User: The target is a YhbY family RNA-binding protein from a Clostridiales bacterium: MELKGKQRAYLRSLANNLDTILYVGKDGITDNIIREANDLLDKRELIKCAVQQNAPLSAKEAIIELCDRTSASPVQTIGRRFTIYRQNEEEPVITLP

The starting nanobody, numbered sequentially along its chain, is: QVQLQESGGGLVQAGGSLRLSCAASGTSLSLYTMGWYRQAPGKERELVAGIPIDGGTFYADSVKSRFTISRDNAKNTVYLQMNSLKPEDTAVYYCAALRLNPPPKTYWGQGTQVTVSS

Folding the sequences together gives this model.
């Protein structure tokens, strides 16, 4: 789902206080990372991620690939960190503007 | 156990003002992203204004510049100042407290009716 500008701005404001909970390491975006991301998105809807220094791709590249593979929406990239969003349609927690 | 109690709703003429209050008990509001939502008959609930933990503010386009959300941590209360009210602002207004750290959860108040007559 493509986010509107105000929706992305709202999600960025929520993300400011989130801890990073998903790390992309030397092996890049593996099937295990995709599985973990899907589980986290189902539970939390909005997650902050990071690429580690030894990762083979940038945060900008990682957010595109991970969102494509999980059907998540990109929210923000800052340095090595990136934030993605996917609504849990069965039990939504976040209401978008 | 978080409990939210809204107050300040009522009937007001177009162009008038109301101030909604949301008092919390069972926790400190400083730990939550707080928001005001509204639901008119036959419509989905929509976010009107939000105030995340770190103090930024967000407003729906339909209320921007007319509504102001604020937080008083000493009183554990969130406010919505509503100015220049229009008939289309008529709705039940809900206060909500959102936590995204596990377990993610939204706590809702019972709602307060706002009716704007033309």
């Amino acid at each position: 789902m493509e986010l509107k500008g105000k929706q992305r701005a709202y999600l960025r404001s929520l993300a400011n206080n989130l801890d990073t909970i998903l790390y992309v390491g030397k092996d890049g975006i593996t099937d295990n990372i995709i599985r973990e991301a899907n589980d986290l998105l189902d539970k939390r809807e909005l997650i902050k991620c990071a690429v580690q220094q030894n990762a083979p791709l940038s945060a900008k590249e990682a957010i595109i690939e991970l969102c494509d593979r999980t059907s998540a929406s990109p929210v923000q990239t800052i340095g090595r960190r990136f934030t993605i969003y996917r609504q849990n349609e069965e039990e939504p927690v976040i209401t978008l503007p | 156990q978080v409990q939210l109690q809204e107050s300040g709703g009522g009937l007001v003429q177009a162009g008038g003002s109301l101030r909604l209050s949301c008092a919390a008990s069972g926790t400190s509001l400083s730990l939550y992203t707080m928001g005001w939502y509204r639901q008119a008959p036959g419509k989905e609930r929509e976010l009107v204004a939000g105030i995340p933990i770190d103090g930024g503010t967000f407003y729906a386009d339909s209320v921007k510049s007319r509504f102001t959300i604020s937080r008083d941590n000493a009183k554990n209360t969130v406010y919505l100042q509503m100015n220049s009210l229009k008939p289309e602002d008529t709705a039940v207004y809900y206060c909500a407290a959102l936590r995204l750290n596990p377990p993610p959860k939204t706590y809702w108040g019972q709602g307060t009716q706002v009716t704007v007559s033309s």

Reply: All structures and binding changes here are computed predictions, not observations.

User: For the first trial, how would you classify the effect of T33V, N101Y and K105W on binding?

Reply: Predicted binding is greatly decreased. Originally, binder T33 rests against target L14, while N101 and K105 graze target L18 and V93. The variant has no reliable placement, and no single substitution can be blamed. The starting design remains the current lead.

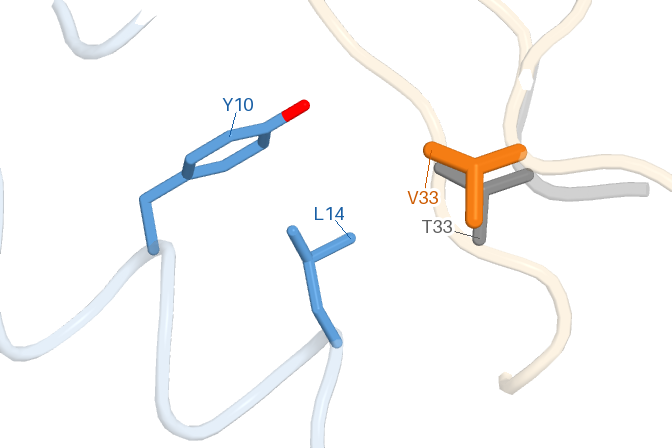
T33V near target Y10 and L14, with the old side chain gray, the new one orange and target residues blue. These views use one predicted model apiece and draw its polar contacts as dashes; the text follows the consensus of the predictions, so the two can differ.

User: Do D54E, L100E and T106Q together gain affinity?

Reply: No, predicted affinity falls sharply, so they are dropped. In the current lead, D54 hydrogen-bonds to target N16, T106 bonds to the backbone of target V93, and L100 nestles among target L14, L18 and I94. A charge in that hydrophobic patch is plausibly costly, but the variant's placement is uncertain and L100E is not isolated.

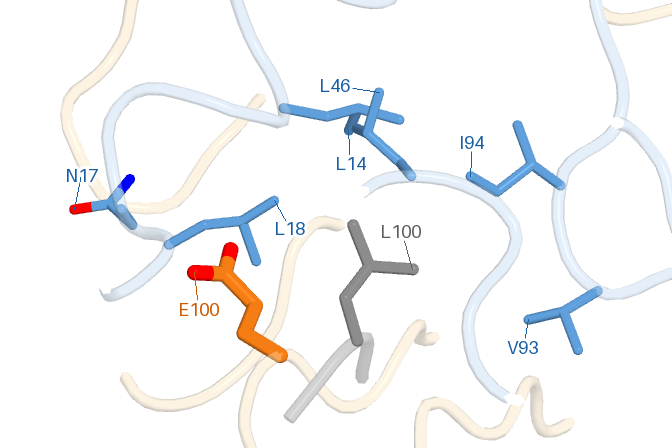
L100E, overlaid on the earlier design's pose, near target L14, L18 and I94.

User: Were the binder to carry D54G, P102L and T106S, how would it fare?

Reply: Likely on par with the current lead, which stays. The hydrogen bonds from D54 and T106 disappear, and L102 only skims target R44. New contacts may compensate: binder N101 bonds to the backbone of target D19, and P104 meets target K43.

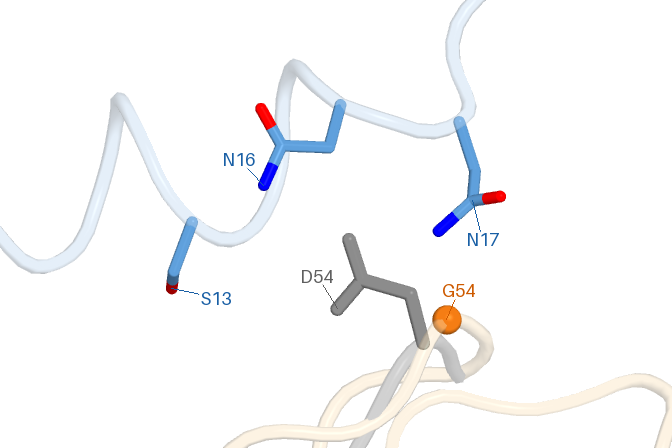
D54G beside target S13, N16 and N17.

User: Would P102W and P104A leave it binding any differently?

Reply: Yes, more strongly in the prediction, and this becomes the current lead. Both prolines lie against target R44. The larger W102 also reaches target L40 and K43, while A104 contacts target R44 and V93 and forms a backbone-to-backbone hydrogen bond with K43. Alanine has the backbone NH that proline lacks, which may help, though the credit cannot be divided. Binder Y59 and D61 also gain contacts with target K6.

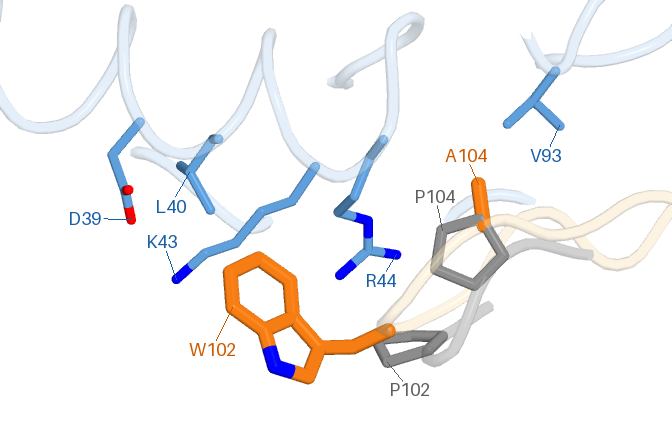
P102W and P104A with target L40, K43, R44 and V93.

User: Does L98Y increase binding, decrease it or leave it unchanged?

Reply: It greatly decreases predicted binding, so L98 stays. The leucine sits against target L14, whereas the tyrosine variant finds no dependable pose. A bulky ring with a polar tip may suit this hydrophobic spot poorly.

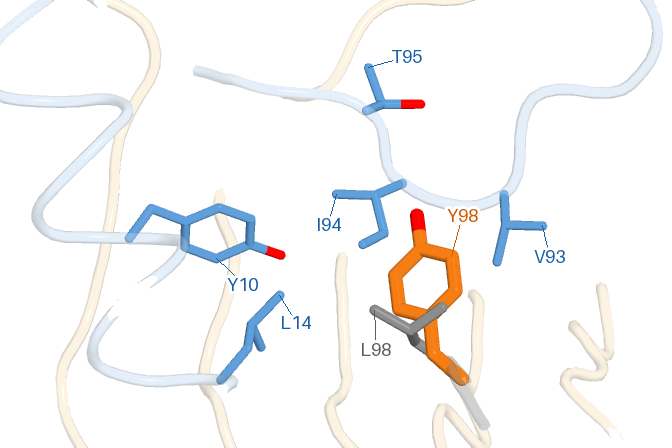
L98Y among target Y10, L14, V93 and I94.

User: Is the combination F58S, L98F and L100A a gain in affinity?

Reply: No, computed affinity drops steeply, and the current lead stands. Binder F58 covers target K6, Y10 and P97, L98 touches target L14, and L100 touches target L14 and I94. Serine and alanine would remove much nonpolar surface, a possible cause, although the variant cannot be placed reliably.

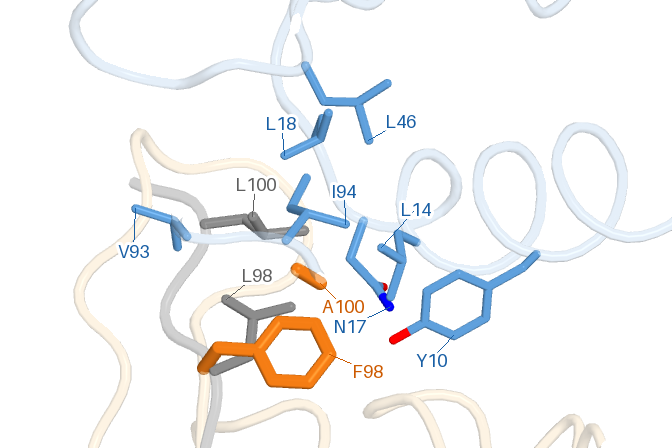
L100A and L98F, overlaid on the earlier design's pose, near target L14, L18 and I94.

User: How would a binder carrying T33N compare with the current lead?

Reply: Likely better, and N33 is carried forward. Both threonine and asparagine lie against target L14, so the contacts do not explain the gain.

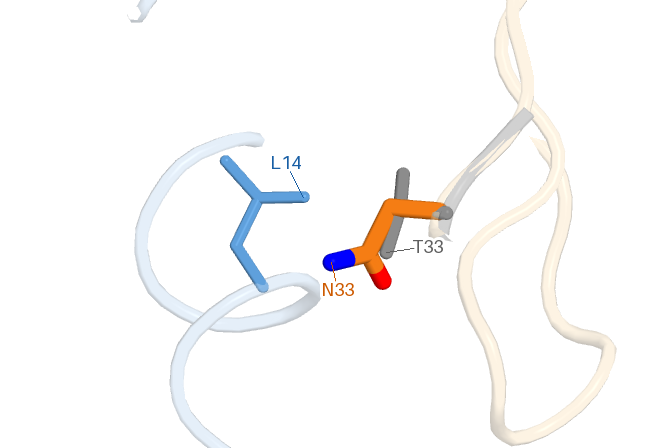
T33N next to target L14.

User: Would W102P make any difference to binding?

Reply: Yes, it is expected to bind more weakly, so the current lead keeps W102. Tryptophan contacts target K43 and R44, while proline reaches only R44. The lost contact may matter with these particular neighbours in the loop.

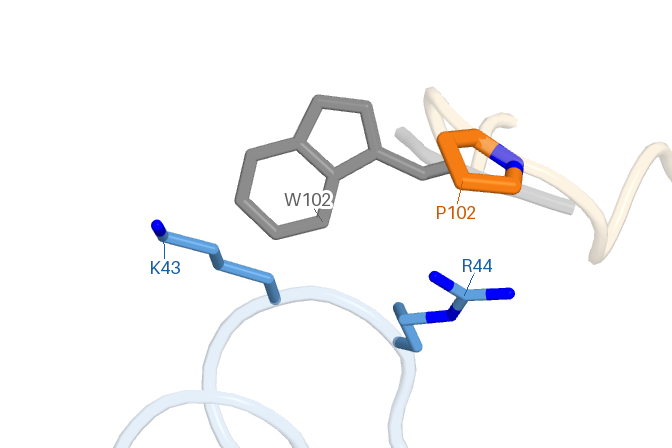
W102P beside target K43 and R44.

User: How would you classify the effect of L100Y?

Reply: As a large predicted decrease, so L100 stays. Leucine fits against target L14, L18 and I94, but with tyrosine no convincing complex emerges. This lone substitution suggests that the patch prefers a compact aliphatic side chain.

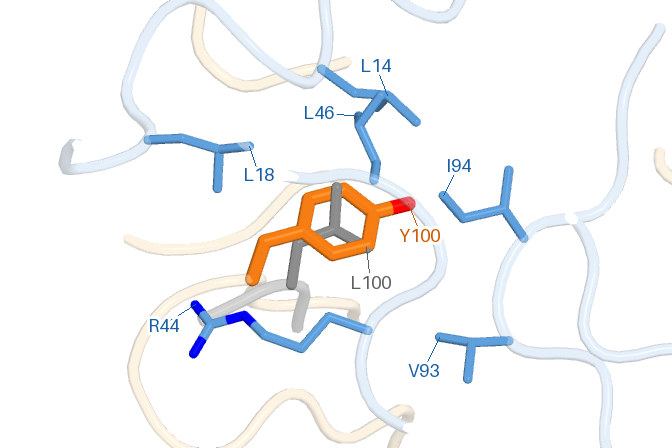
L100Y among target L14, L18, L46 and I94.

User: Do P52L, Y59Q and L98F raise affinity?

Reply: No, they reduce modelled affinity and are dropped. L52 keeps proline's contacts with target S13 and L14, Q59 loses the backbone hydrogen bond to target K6, and F98 keeps target L14 but trades I94 for V93. Binder L100 gains target L46, yet I53 loses target N17 and A104 loses target R44. The cost may be spread over several sites.

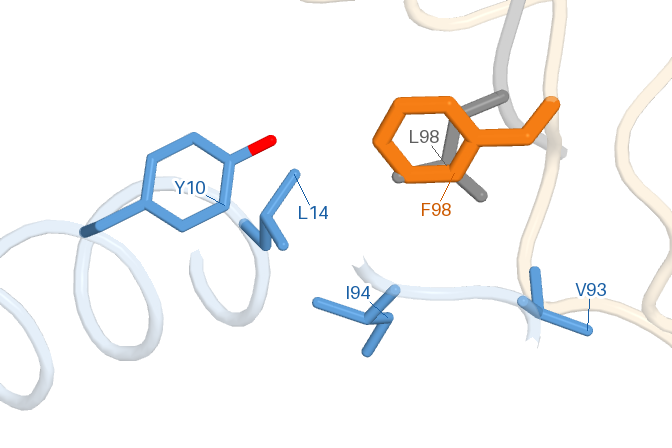
L98F with target Y10, L14, V93 and I94.

User: Were the binder to carry T106M, how would it do?

Reply: Likely better, making this the current lead. Threonine's hydrogen bond to the backbone of target V93 gives way to methionine packing against that valine, and binder N101 gains contact with target D19. Nonpolar contact here seems to outweigh the lost bond.

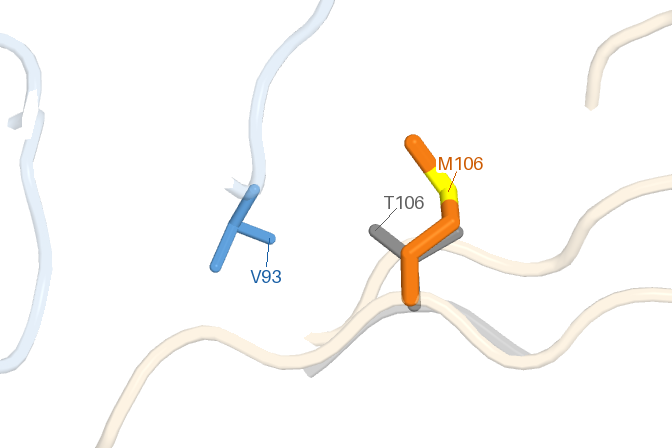
T106M beside target V93.

User: Would N101A, W102P and P103V change how it binds?

Reply: Yes, predicted binding is stronger, and all three are kept. A101 gives up asparagine's contacts with target N17, L18 and D19, along with a backbone hydrogen bond to target R44. The backbone of P102 now bonds to R44, while position 103 touches the target only lightly either way. W102 merely brushes the target before this trial, which may make it easier to spare than earlier, but no substitution can be credited alone.

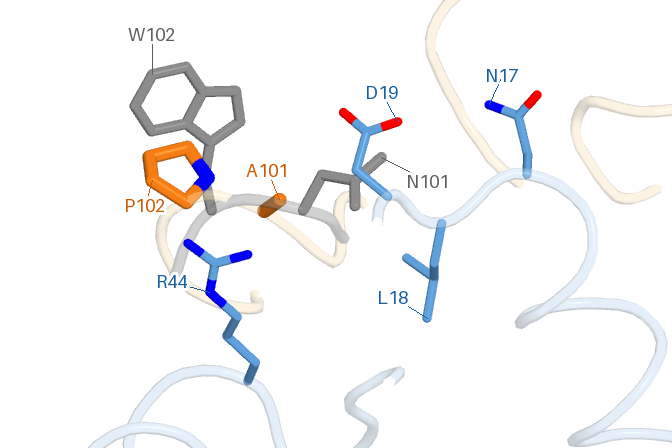
N101A and W102P near target N17, L18, D19 and R44.

User: Is binding increased, decreased or unchanged by D54E?

Reply: Essentially unchanged in the prediction, so D54 stays. Its hydrogen bond to target N16 is exchanged for glutamate's contact with target N17. This tolerance hints that D54E is not the main problem in the second trial.

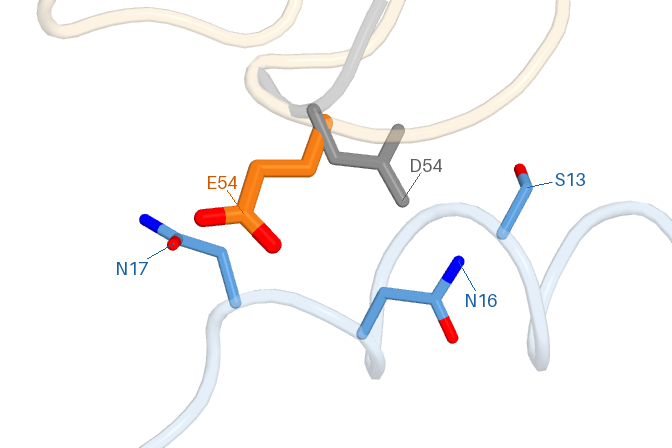
D54E beside target S13, N16 and N17.

User: Is R99Q a gain-of-affinity substitution?

Reply: Yes, predicted affinity improves, and Q99 joins the current lead. Neither residue contacts the target consistently, so the effect may be indirect. Binder P52 gains target Y10 and D54 gains a hydrogen bond to target S13, while F58 loses target K6 and P97. These shifts do not clearly explain the result.

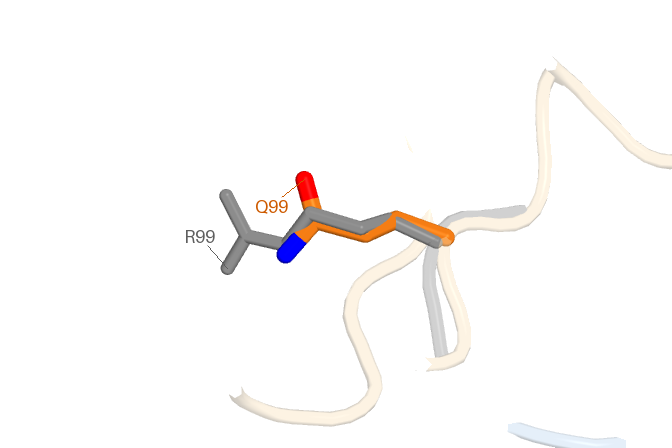
R99Q, with no target residue close enough to be drawn.

User: With P52V and F58R, how would the binder fare?

Reply: Likely far worse, so neither is kept. P52 and F58 together cover target A9, Y10, S13 and L14 on a helix. The variant docks differently, with V52 against target E61 and R58 against target P56, L57 and S58. Losing the aromatic ring may undo the helix packing, though F58R is not isolated.

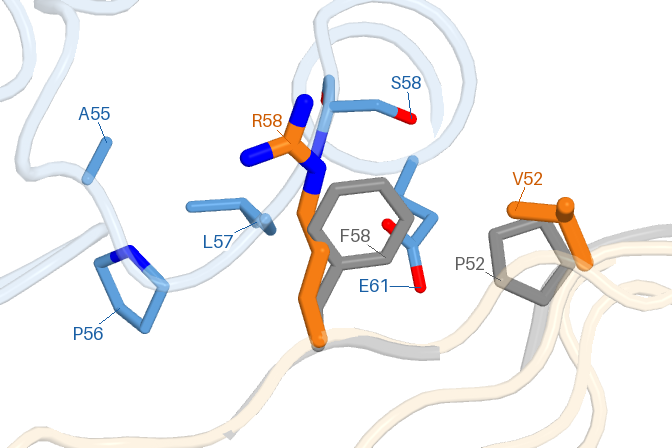
F58R and P52V, with the old binder overlaid on the new pose, near target P56, L57, S58 and E61.

User: Would A104W leave it binding any differently?

Reply: Yes, far more weakly by prediction, so A104 stays. Tryptophan keeps contact with target V93 but loses R44 and the backbone bond to K43. Binder L98 also loses target I94, and M106 loses target V93. The large ring probably displaces the loop.

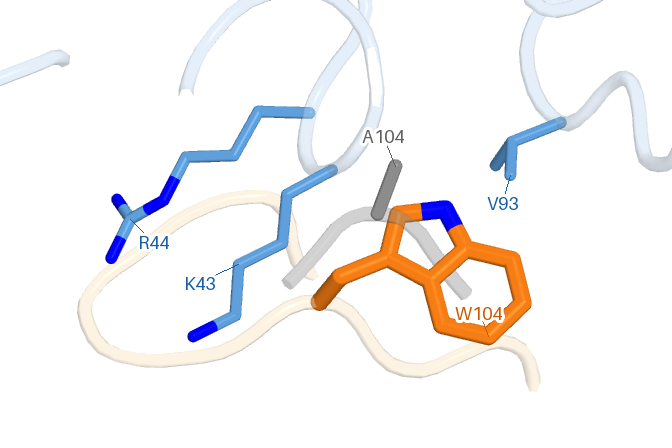
A104W with target K43, R44 and V93.

User: Which design is best overall?

Reply: The one carrying T33N, R99Q, N101A, P103V, P104A and T106M, with position 102 back to proline. It is predicted to bind far better than the starting design, with a confidently modelled interface: QVQLQESGGGLVQAGGSLRLSCAASGTSLSLYNMGWYRQAPGKERELVAGIPIDGGTFYADSVKSRFTISRDNAKNTVYLQMNSLKPEDTAVYYCAALQLAPVAKMYWGQGTQVTVSS

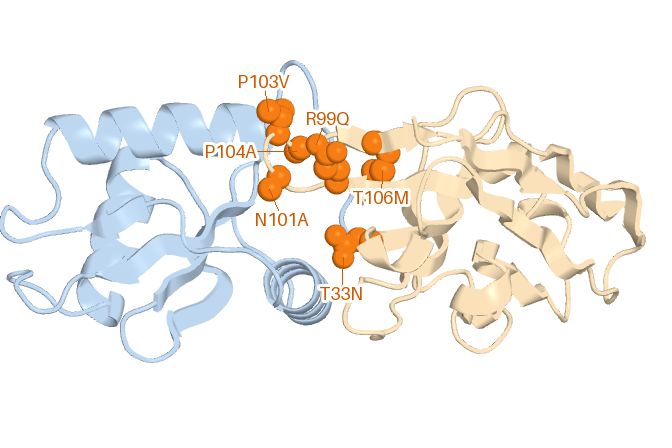
The final complex, with the target pale blue, the binder pale orange and side chains that differ from the start as orange spheres.

User: What does this target want from a binder?

Reply: The predictions favor leucines at binder positions 98 and 100 against the hydrophobic patch of target L14, L18 and I94, with asparagine at 33 alongside. They favor keeping P52 and aromatic F58 on the target helix around Y10 and S13. At 104 they prefer a small residue whose backbone can bond to target K43, and at 106 methionine against target V93. Glutamine is preferred to arginine at 99, while 54 tolerates change and the choice at 102 seems to depend on its neighbours.

The framework also takes part, though no trial varies these contacts: binder Y37 meets target T95, L47 meets target Y10 and P97, and D61 forms a salt bridge with target K6.

The clearest things to avoid are tyrosine at 98 or 100 and tryptophan at 104. Combinations that replace F58, put phenylalanine at 98, or shrink or charge L100 are also predicted to weaken binding.